User: The target is thiol peroxidase from Vibrio cholerae: MTVTFQNNPVSISGSFPKVGDRLPSFTLCGADLNDLNNEDFKGKKIVMSIFPSIDTPVCSKSVKVLQNALMTRSDTVLLCVSADLPFAMSRFCTEHAVANVTNASFFREPAFTERFGVNLNEGALRGLAARAVIVADEFGVITHSELVNEITNEPDYDRILMSL

The starting binder is a nanobody: QVQLVESGGGMVQPGGSLRLSCAASGFTISSYYMSWVRRAPGKGPEWVSYINEDSGNKIYADSVKGRFTISRDNAKNTLYLQMNSLKPEDTALYYCARHDVKKKIPAQYWGQGTQVTVSS

Where do they meet?

Model: The nanobody's CDR1 and CDR2 loops face target residues Thr94 to Ala97, at the end of a helix. CDR3 follows target Ala99 to Thr102 and reaches Leu36, Asp40 and Phe41, while the framework covers target Met71 and Thr72. Numbering is sequential along each chain, with no antibody scheme. All structures and binding effects here are computed, not measured.

User: The first step puts isoleucine in place of binder Asn57 and threonine in place of Gln108. The originals hydrogen-bond to the target's Thr94 backbone and Asn100, respectively. True or false: this variant would outperform the start.

Model: True, it is predicted to bind better, and both mutations carry forward. Thr108 keeps the bond to target Asn100, while Ile57 only grazes Thr94. Neighbouring CDR3 contacts also shift, and neither mutation can be credited alone.

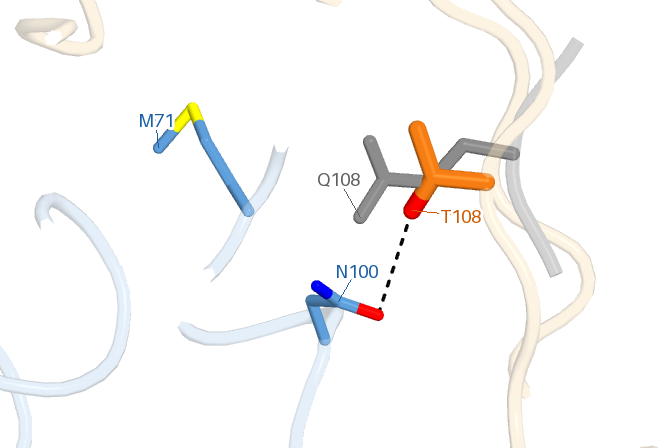
Threonine in place of Gln108 near target Met71 and Asn100, with the old side chain gray, the new one orange and target residues blue. Each close-up shows one of several predicted models, with close polar atoms joined by dashes; the discussion ignores those that don't recur across predictions.

User: I only have budget for improved binding. Does proline in place of Tyr33, with valine in place of Ile57, qualify? Both current residues lightly brush target Thr94.

Model: It doesn't; predicted binding is flat, so neither is kept. Pro33 has no stable contact and Val57 still brushes Thr94. Probably there is little contact to lose.

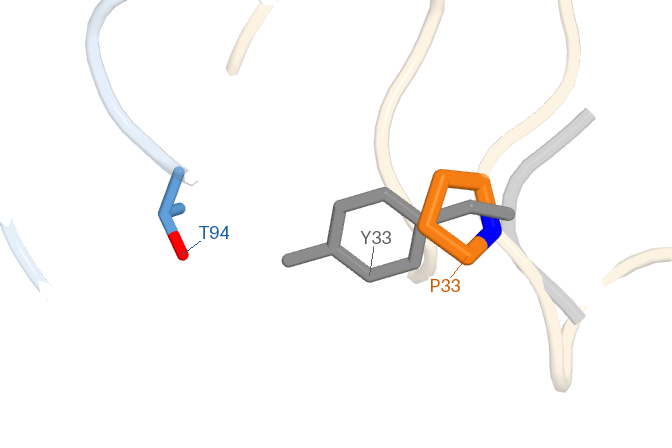
Proline in place of Tyr33, beside target Thr94.

User: Binder His99 and Val101 both rest against target Ala99. Say whether tyrosine in place of His99, with proline in place of Val101, raises binding.

Model: It doesn't; it sharply lowers predicted binding, and the nanobody cannot be placed reliably. The larger ring may crowd the site, or proline may distort CDR3, but the effects aren't separated.

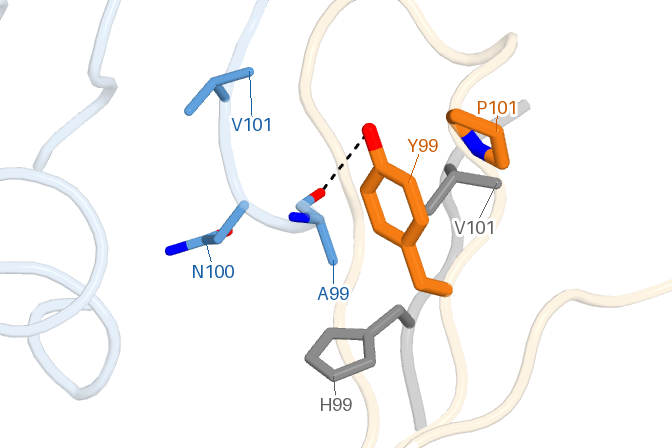
Tyrosine and proline in place of binder His99 and Val101, near target Ala99, Asn100 and Val101.

User: Binder Ser31 has no lasting target contact. True or false: aspartate in its place would beat the best design so far.

Model: False, the two are predicted to tie, and serine stays. Aspartate finds no partner either, which suggests this position lies outside the interface.

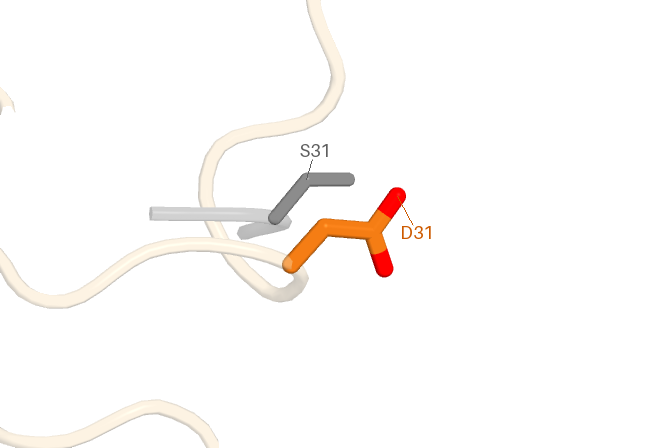
Aspartate in place of Ser31, with no target residue near enough to draw.

User: Binder Ile59 lies against target Glu95 and Ala97. Does leucine in its place earn room in my budget?

Model: It doesn't; expected binding is about level. Leucine touches target His96 and Ala97, so one hydrophobic side chain seems to substitute for the other. Isoleucine stays.

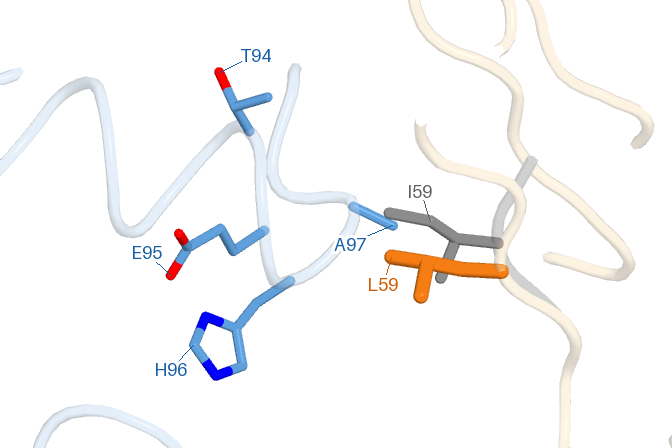
Leucine in place of Ile59, alongside target Thr94 to Ala97.

User: Say whether valine in place of Tyr50, which leans on target Ala97, raises binding.

Model: It doesn't; computed binding falls. Valine still reaches Ala97, but binder Trp47 loses its contact with that residue. The aromatic ring may fill this space better than a short, branched chain.

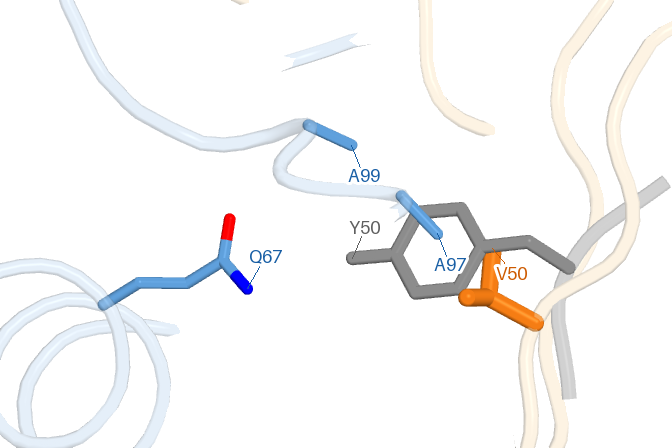
Valine in place of Tyr50, near target Gln67, Ala97 and Ala99.

User: True or false: serine in place of that same Tyr50, against target Ala97, would outperform the best design so far.

Model: False, it is predicted to underperform. Serine scarcely reaches Ala97, and binder Trp47 again loses that contact, although binder Tyr33 gains hydrogen bonds to the target backbone. Small polar and small nonpolar replacements both fall short, suggesting that tyrosine's bulk matters.

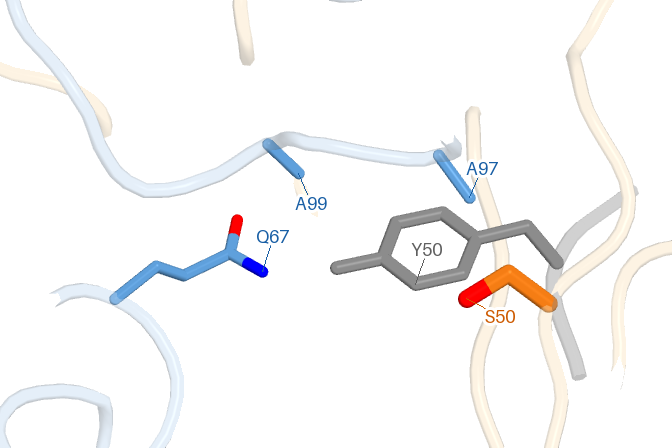
Serine in place of Tyr50, near target Gln67, Ala97 and Ala99.

User: This step pairs valine in place of Tyr50 with tyrosine in place of Ile105. Tyr50 meets target Ala97, and Ile105 meets target Asp40, Phe41 and Val77. Does the pair qualify for my budget?

Model: It doesn't; predicted binding drops steeply, with no dependable bound arrangement. Valine alone costs less, so Tyr105 probably adds harm, perhaps because its ring is too large for the hydrophobic patch that isoleucine occupies.

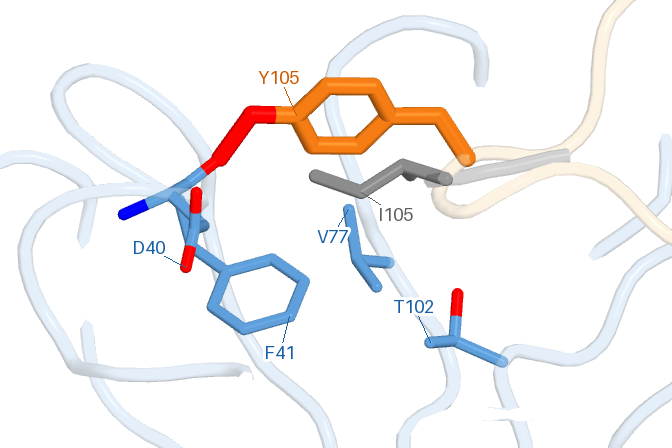
Tyrosine in place of Ile105, near target Asp40, Phe41, Val77 and Thr102.

User: Binder Val101 touches target Ala99, while Ala107 has no regular partner. Say whether glycine in place of Val101, with proline in place of Ala107, raises binding.

Model: It doesn't; modelled binding is far weaker and the docking is uncertain. Glycine loosens a backbone and proline restricts it, so either could upset the shape of CDR3.

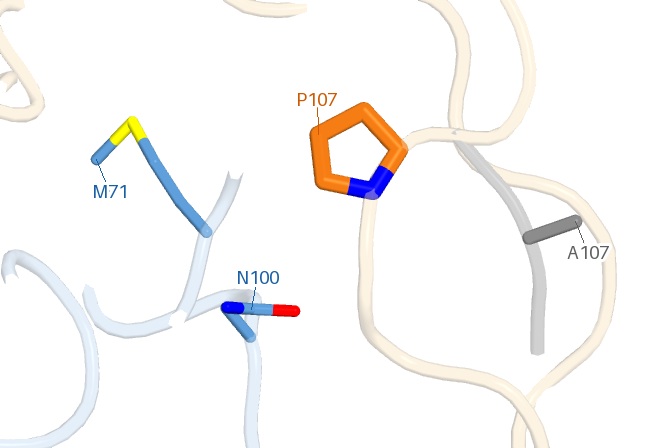
Proline in place of Ala107 near target Met71 and Asn100, with the old binder overlaid on the new pose.

User: Binder Lys104 lies along target Leu36 and forms a salt bridge with Asp40. True or false: tyrosine in its place would bind better.

Model: False, it is expected to do far worse, and no trustworthy complex emerges. Tyrosine has no positive charge to offer target Asp40, a likely reason for the loss.

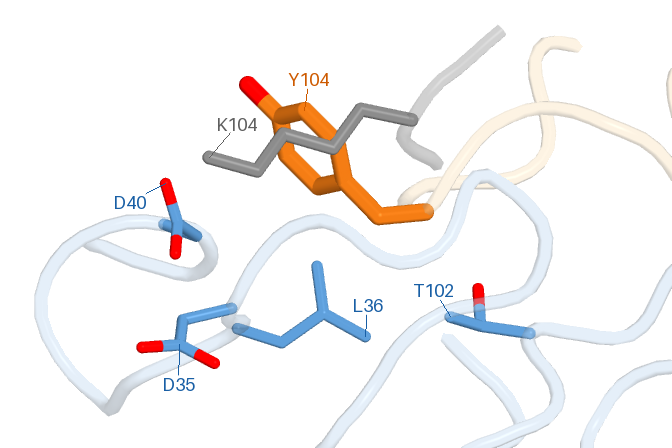
Tyrosine in place of Lys104, near target Asp35, Leu36, Asp40 and Thr102.

User: Is threonine in place of binder Val101, which contacts target Ala99, worth my budget?

Model: It isn't; predicted binding goes down. Threonine keeps the contact and has nearly the same shape, but swaps a methyl for a hydroxyl. That polar group probably suits the target alanine's methyl less well.

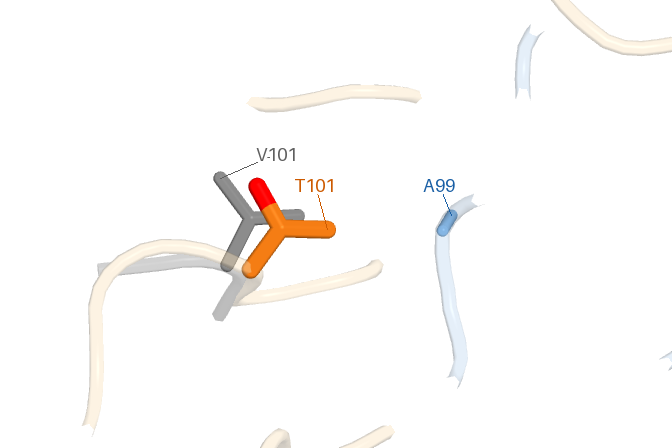
Threonine in place of binder Val101, beside target Ala99.

User: Binder Tyr33 only skims target Thr94. Say whether glutamine in its place raises binding.

Model: It does in the prediction, and Gln33 carries forward. It hydrogen-bonds to target Thr94, and binder Tyr50 gains a bond to that residue's backbone. A flexible amide may fit this polar helix end better than the ring, though the bonds need not be the cause.

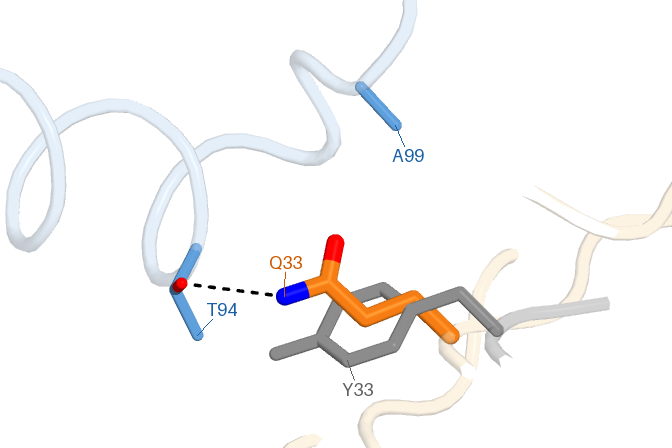
Glutamine in place of Tyr33, near target Thr94 and Ala99.

User: Binder His99 touches target Ala99, and Thr108 hydrogen-bonds to target Asn100. True or false: valine in place of His99, with methionine in place of Thr108, would beat the best design so far.

Model: False, predicted binding is much weaker. Both new residues touch the same partners, but the bond to Asn100 is gone, and binder Val101 and Pro106 lose contacts on that target loop. CDR3 may sit less snugly, through either mutation or both.

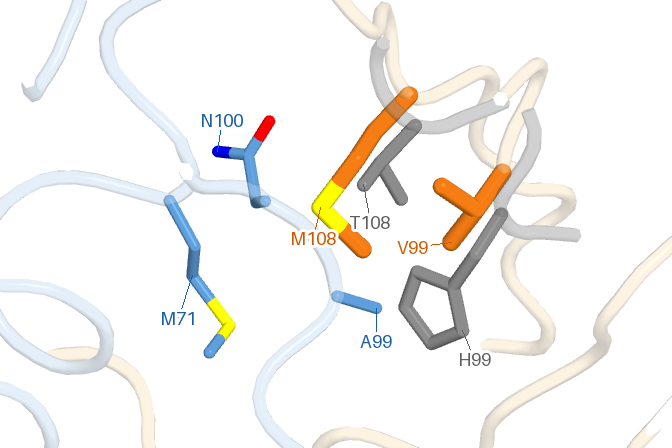
Methionine and valine in place of Thr108 and His99, near target Met71, Ala99 and Asn100.

User: Binder Gln33 hydrogen-bonds to target Thr94. Does proline in its place qualify as an improvement I can fund?

Model: It doesn't; computed binding is flat, so glutamine stays. Proline makes no lasting contact, and the hydrogen bonds from binder Tyr50 and Thr108 disappear too. The contacts don't explain this tie, which cautions against treating those bonds as essential.

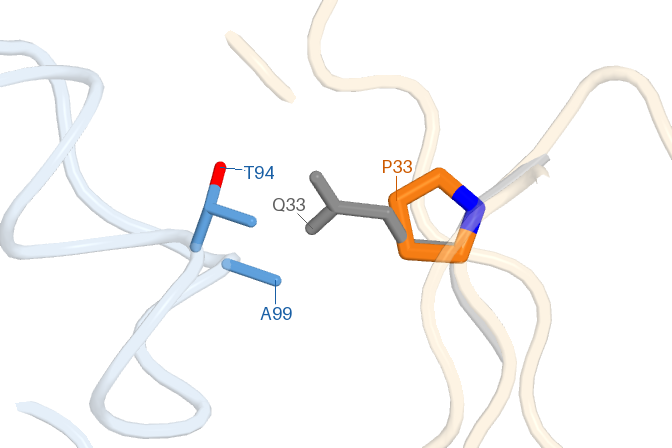
Proline in place of Gln33, near target Thr94 and Ala99.

User: Say whether glutamate in place of Gln33, with methionine in place of Lys104, raises binding. Gln33 bonds to target Thr94. Lys104 touches target Leu36, pairs with Asp40 and now bonds to the Asp35 backbone.

Model: It doesn't; it greatly lowers expected binding and leaves the nanobody's placement unresolved. Methionine is long like lysine but uncharged, so losing the salt bridge is a plausible cause. The new negative charge at position 33 could also contribute.

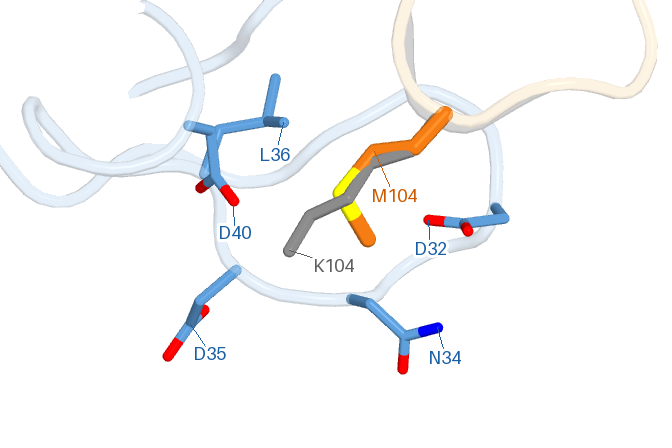
Methionine in place of Lys104, near target Asp35, Leu36 and Asp40.

User: True or false: leucine in place of Thr108, the hydrogen-bond partner of target Asn100, would outperform the best design so far.

Model: False, it is predicted to fall far behind. Leucine contacts target Ala99 instead, while binder Tyr50 loses its hydrogen bond and Ile59 loses target His96 and Ala97. A bulky nonpolar group beside Asn100 may displace the wider interface.

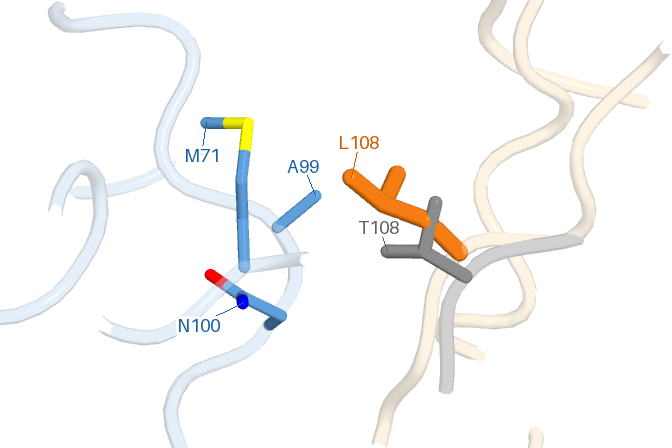
Leucine in place of Thr108, near target Met71, Ala99 and Asn100.

User: Binder Asn52 makes glancing contact with target Thr94. Does threonine in its place merit my budget?

Model: It does; predicted binding goes up, and Thr52 carries forward. Its contact with Thr94 is just as faint and nothing else changes at the interface, so the contacts leave the gain unexplained.

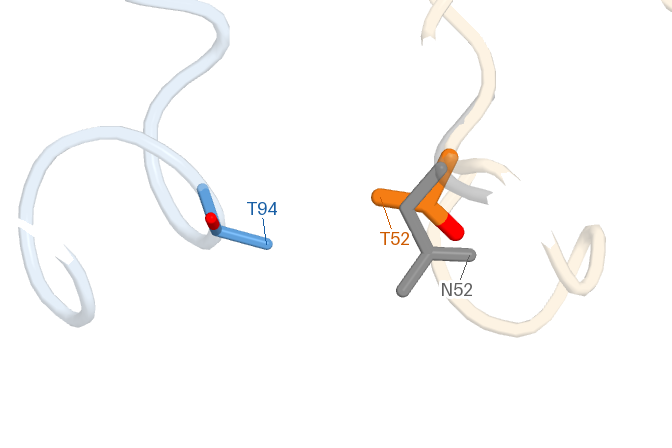
Threonine in place of Asn52, beside target Thr94.

User: On this updated design, say whether tyrosine in place of Lys104 raises binding. The lysine still engages target Asp35, Leu36 and Asp40.

Model: It doesn't; predicted binding again plunges, with no settled binding position. This acidic patch appears to favor lysine's positive charge in both backgrounds.

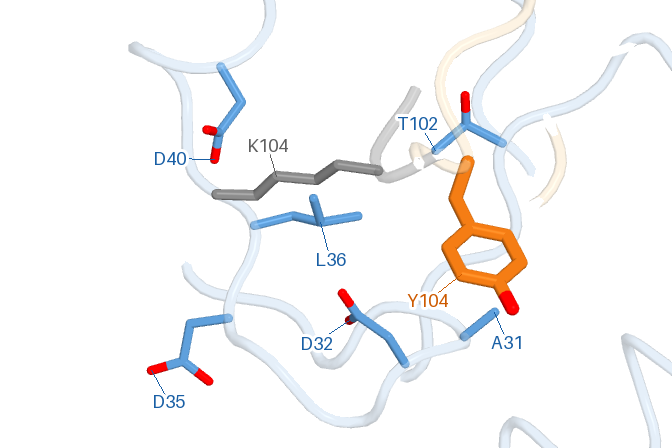
Tyrosine in place of Lys104, near target Asp32, Asp35, Leu36 and Asp40.

User: Binder Thr52 and Ala107 lightly touch target Thr94 and Asn100, respectively. True or false: serine in place of Thr52, with glutamate in place of Ala107, would bind better.

Model: False, it is modelled to bind less well. Neither new residue holds a target contact, and binder Lys104 loses its packing against target Asp40, although binder Arg39 gains a bond to target Thr72. Either the missing methyl or the added charge could be responsible.

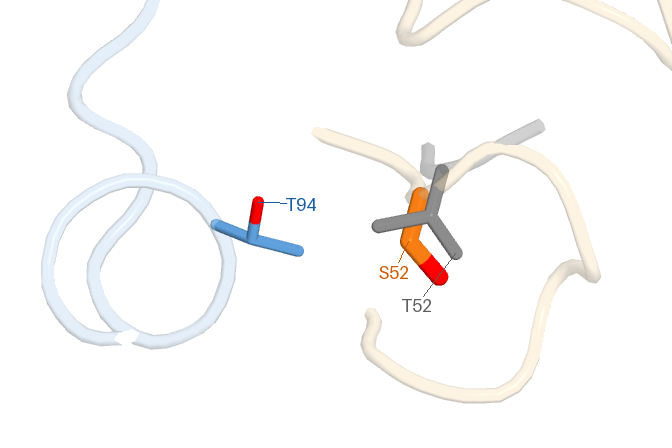
Serine in place of Thr52, beside target Thr94.

User: Which design ranks best overall?

Model: The one with glutamine in place of Tyr33, threonine in place of Asn52, isoleucine in place of Asn57 and threonine in place of Gln108: QVQLVESGGGMVQPGGSLRLSCAASGFTISSYQMSWVRRAPGKGPEWVSYITEDSGIKIYADSVKGRFTISRDNAKNTLYLQMNSLKPEDTALYYCARHDVKKKIPATYWGQGTQVTVSS

It is predicted to bind far better than the start, with a confidently modelled interface.

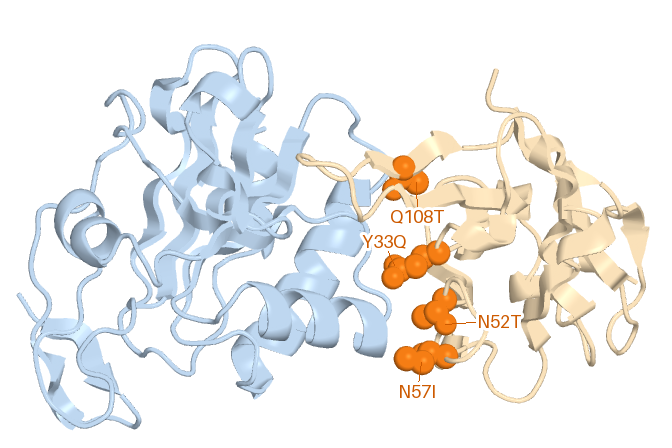
The final complex, with the target pale blue, the binder pale orange and side chains that differ from the start as orange spheres.

User: What does this target want from a binder?

Model: In CDR3, the predictions favor a positive lysine at 104 for target Asp40, an aliphatic isoleucine at 105 for target Phe41 and Val77, and a small polar threonine at 108 beside target Asn100. Binder His99 and nonpolar Val101 cover target Ala99, while Pro106 lies against target Val101 and Thr102.

At the helix end, they favor a large aromatic residue at binder position 50 against target Ala97, with hydrophobic side chains at 57 and 59 along target Glu95 to Ala97. Near target Thr94 they prefer threonine at 52 and glutamine at 33, though proline ties with the latter. The framework adds hydrophobic cover, with Val37, Pro45 and Trp110 on target Met71 and Trp47 on target Ala97.

The predictions argue against removing the charge at binder position 104, shrinking 50, making 101 polar or putting a bulky nonpolar chain at 108. A large ring at 105, replacements for His99, and new glycines or prolines in CDR3 also look risky, though that evidence comes only from paired mutations.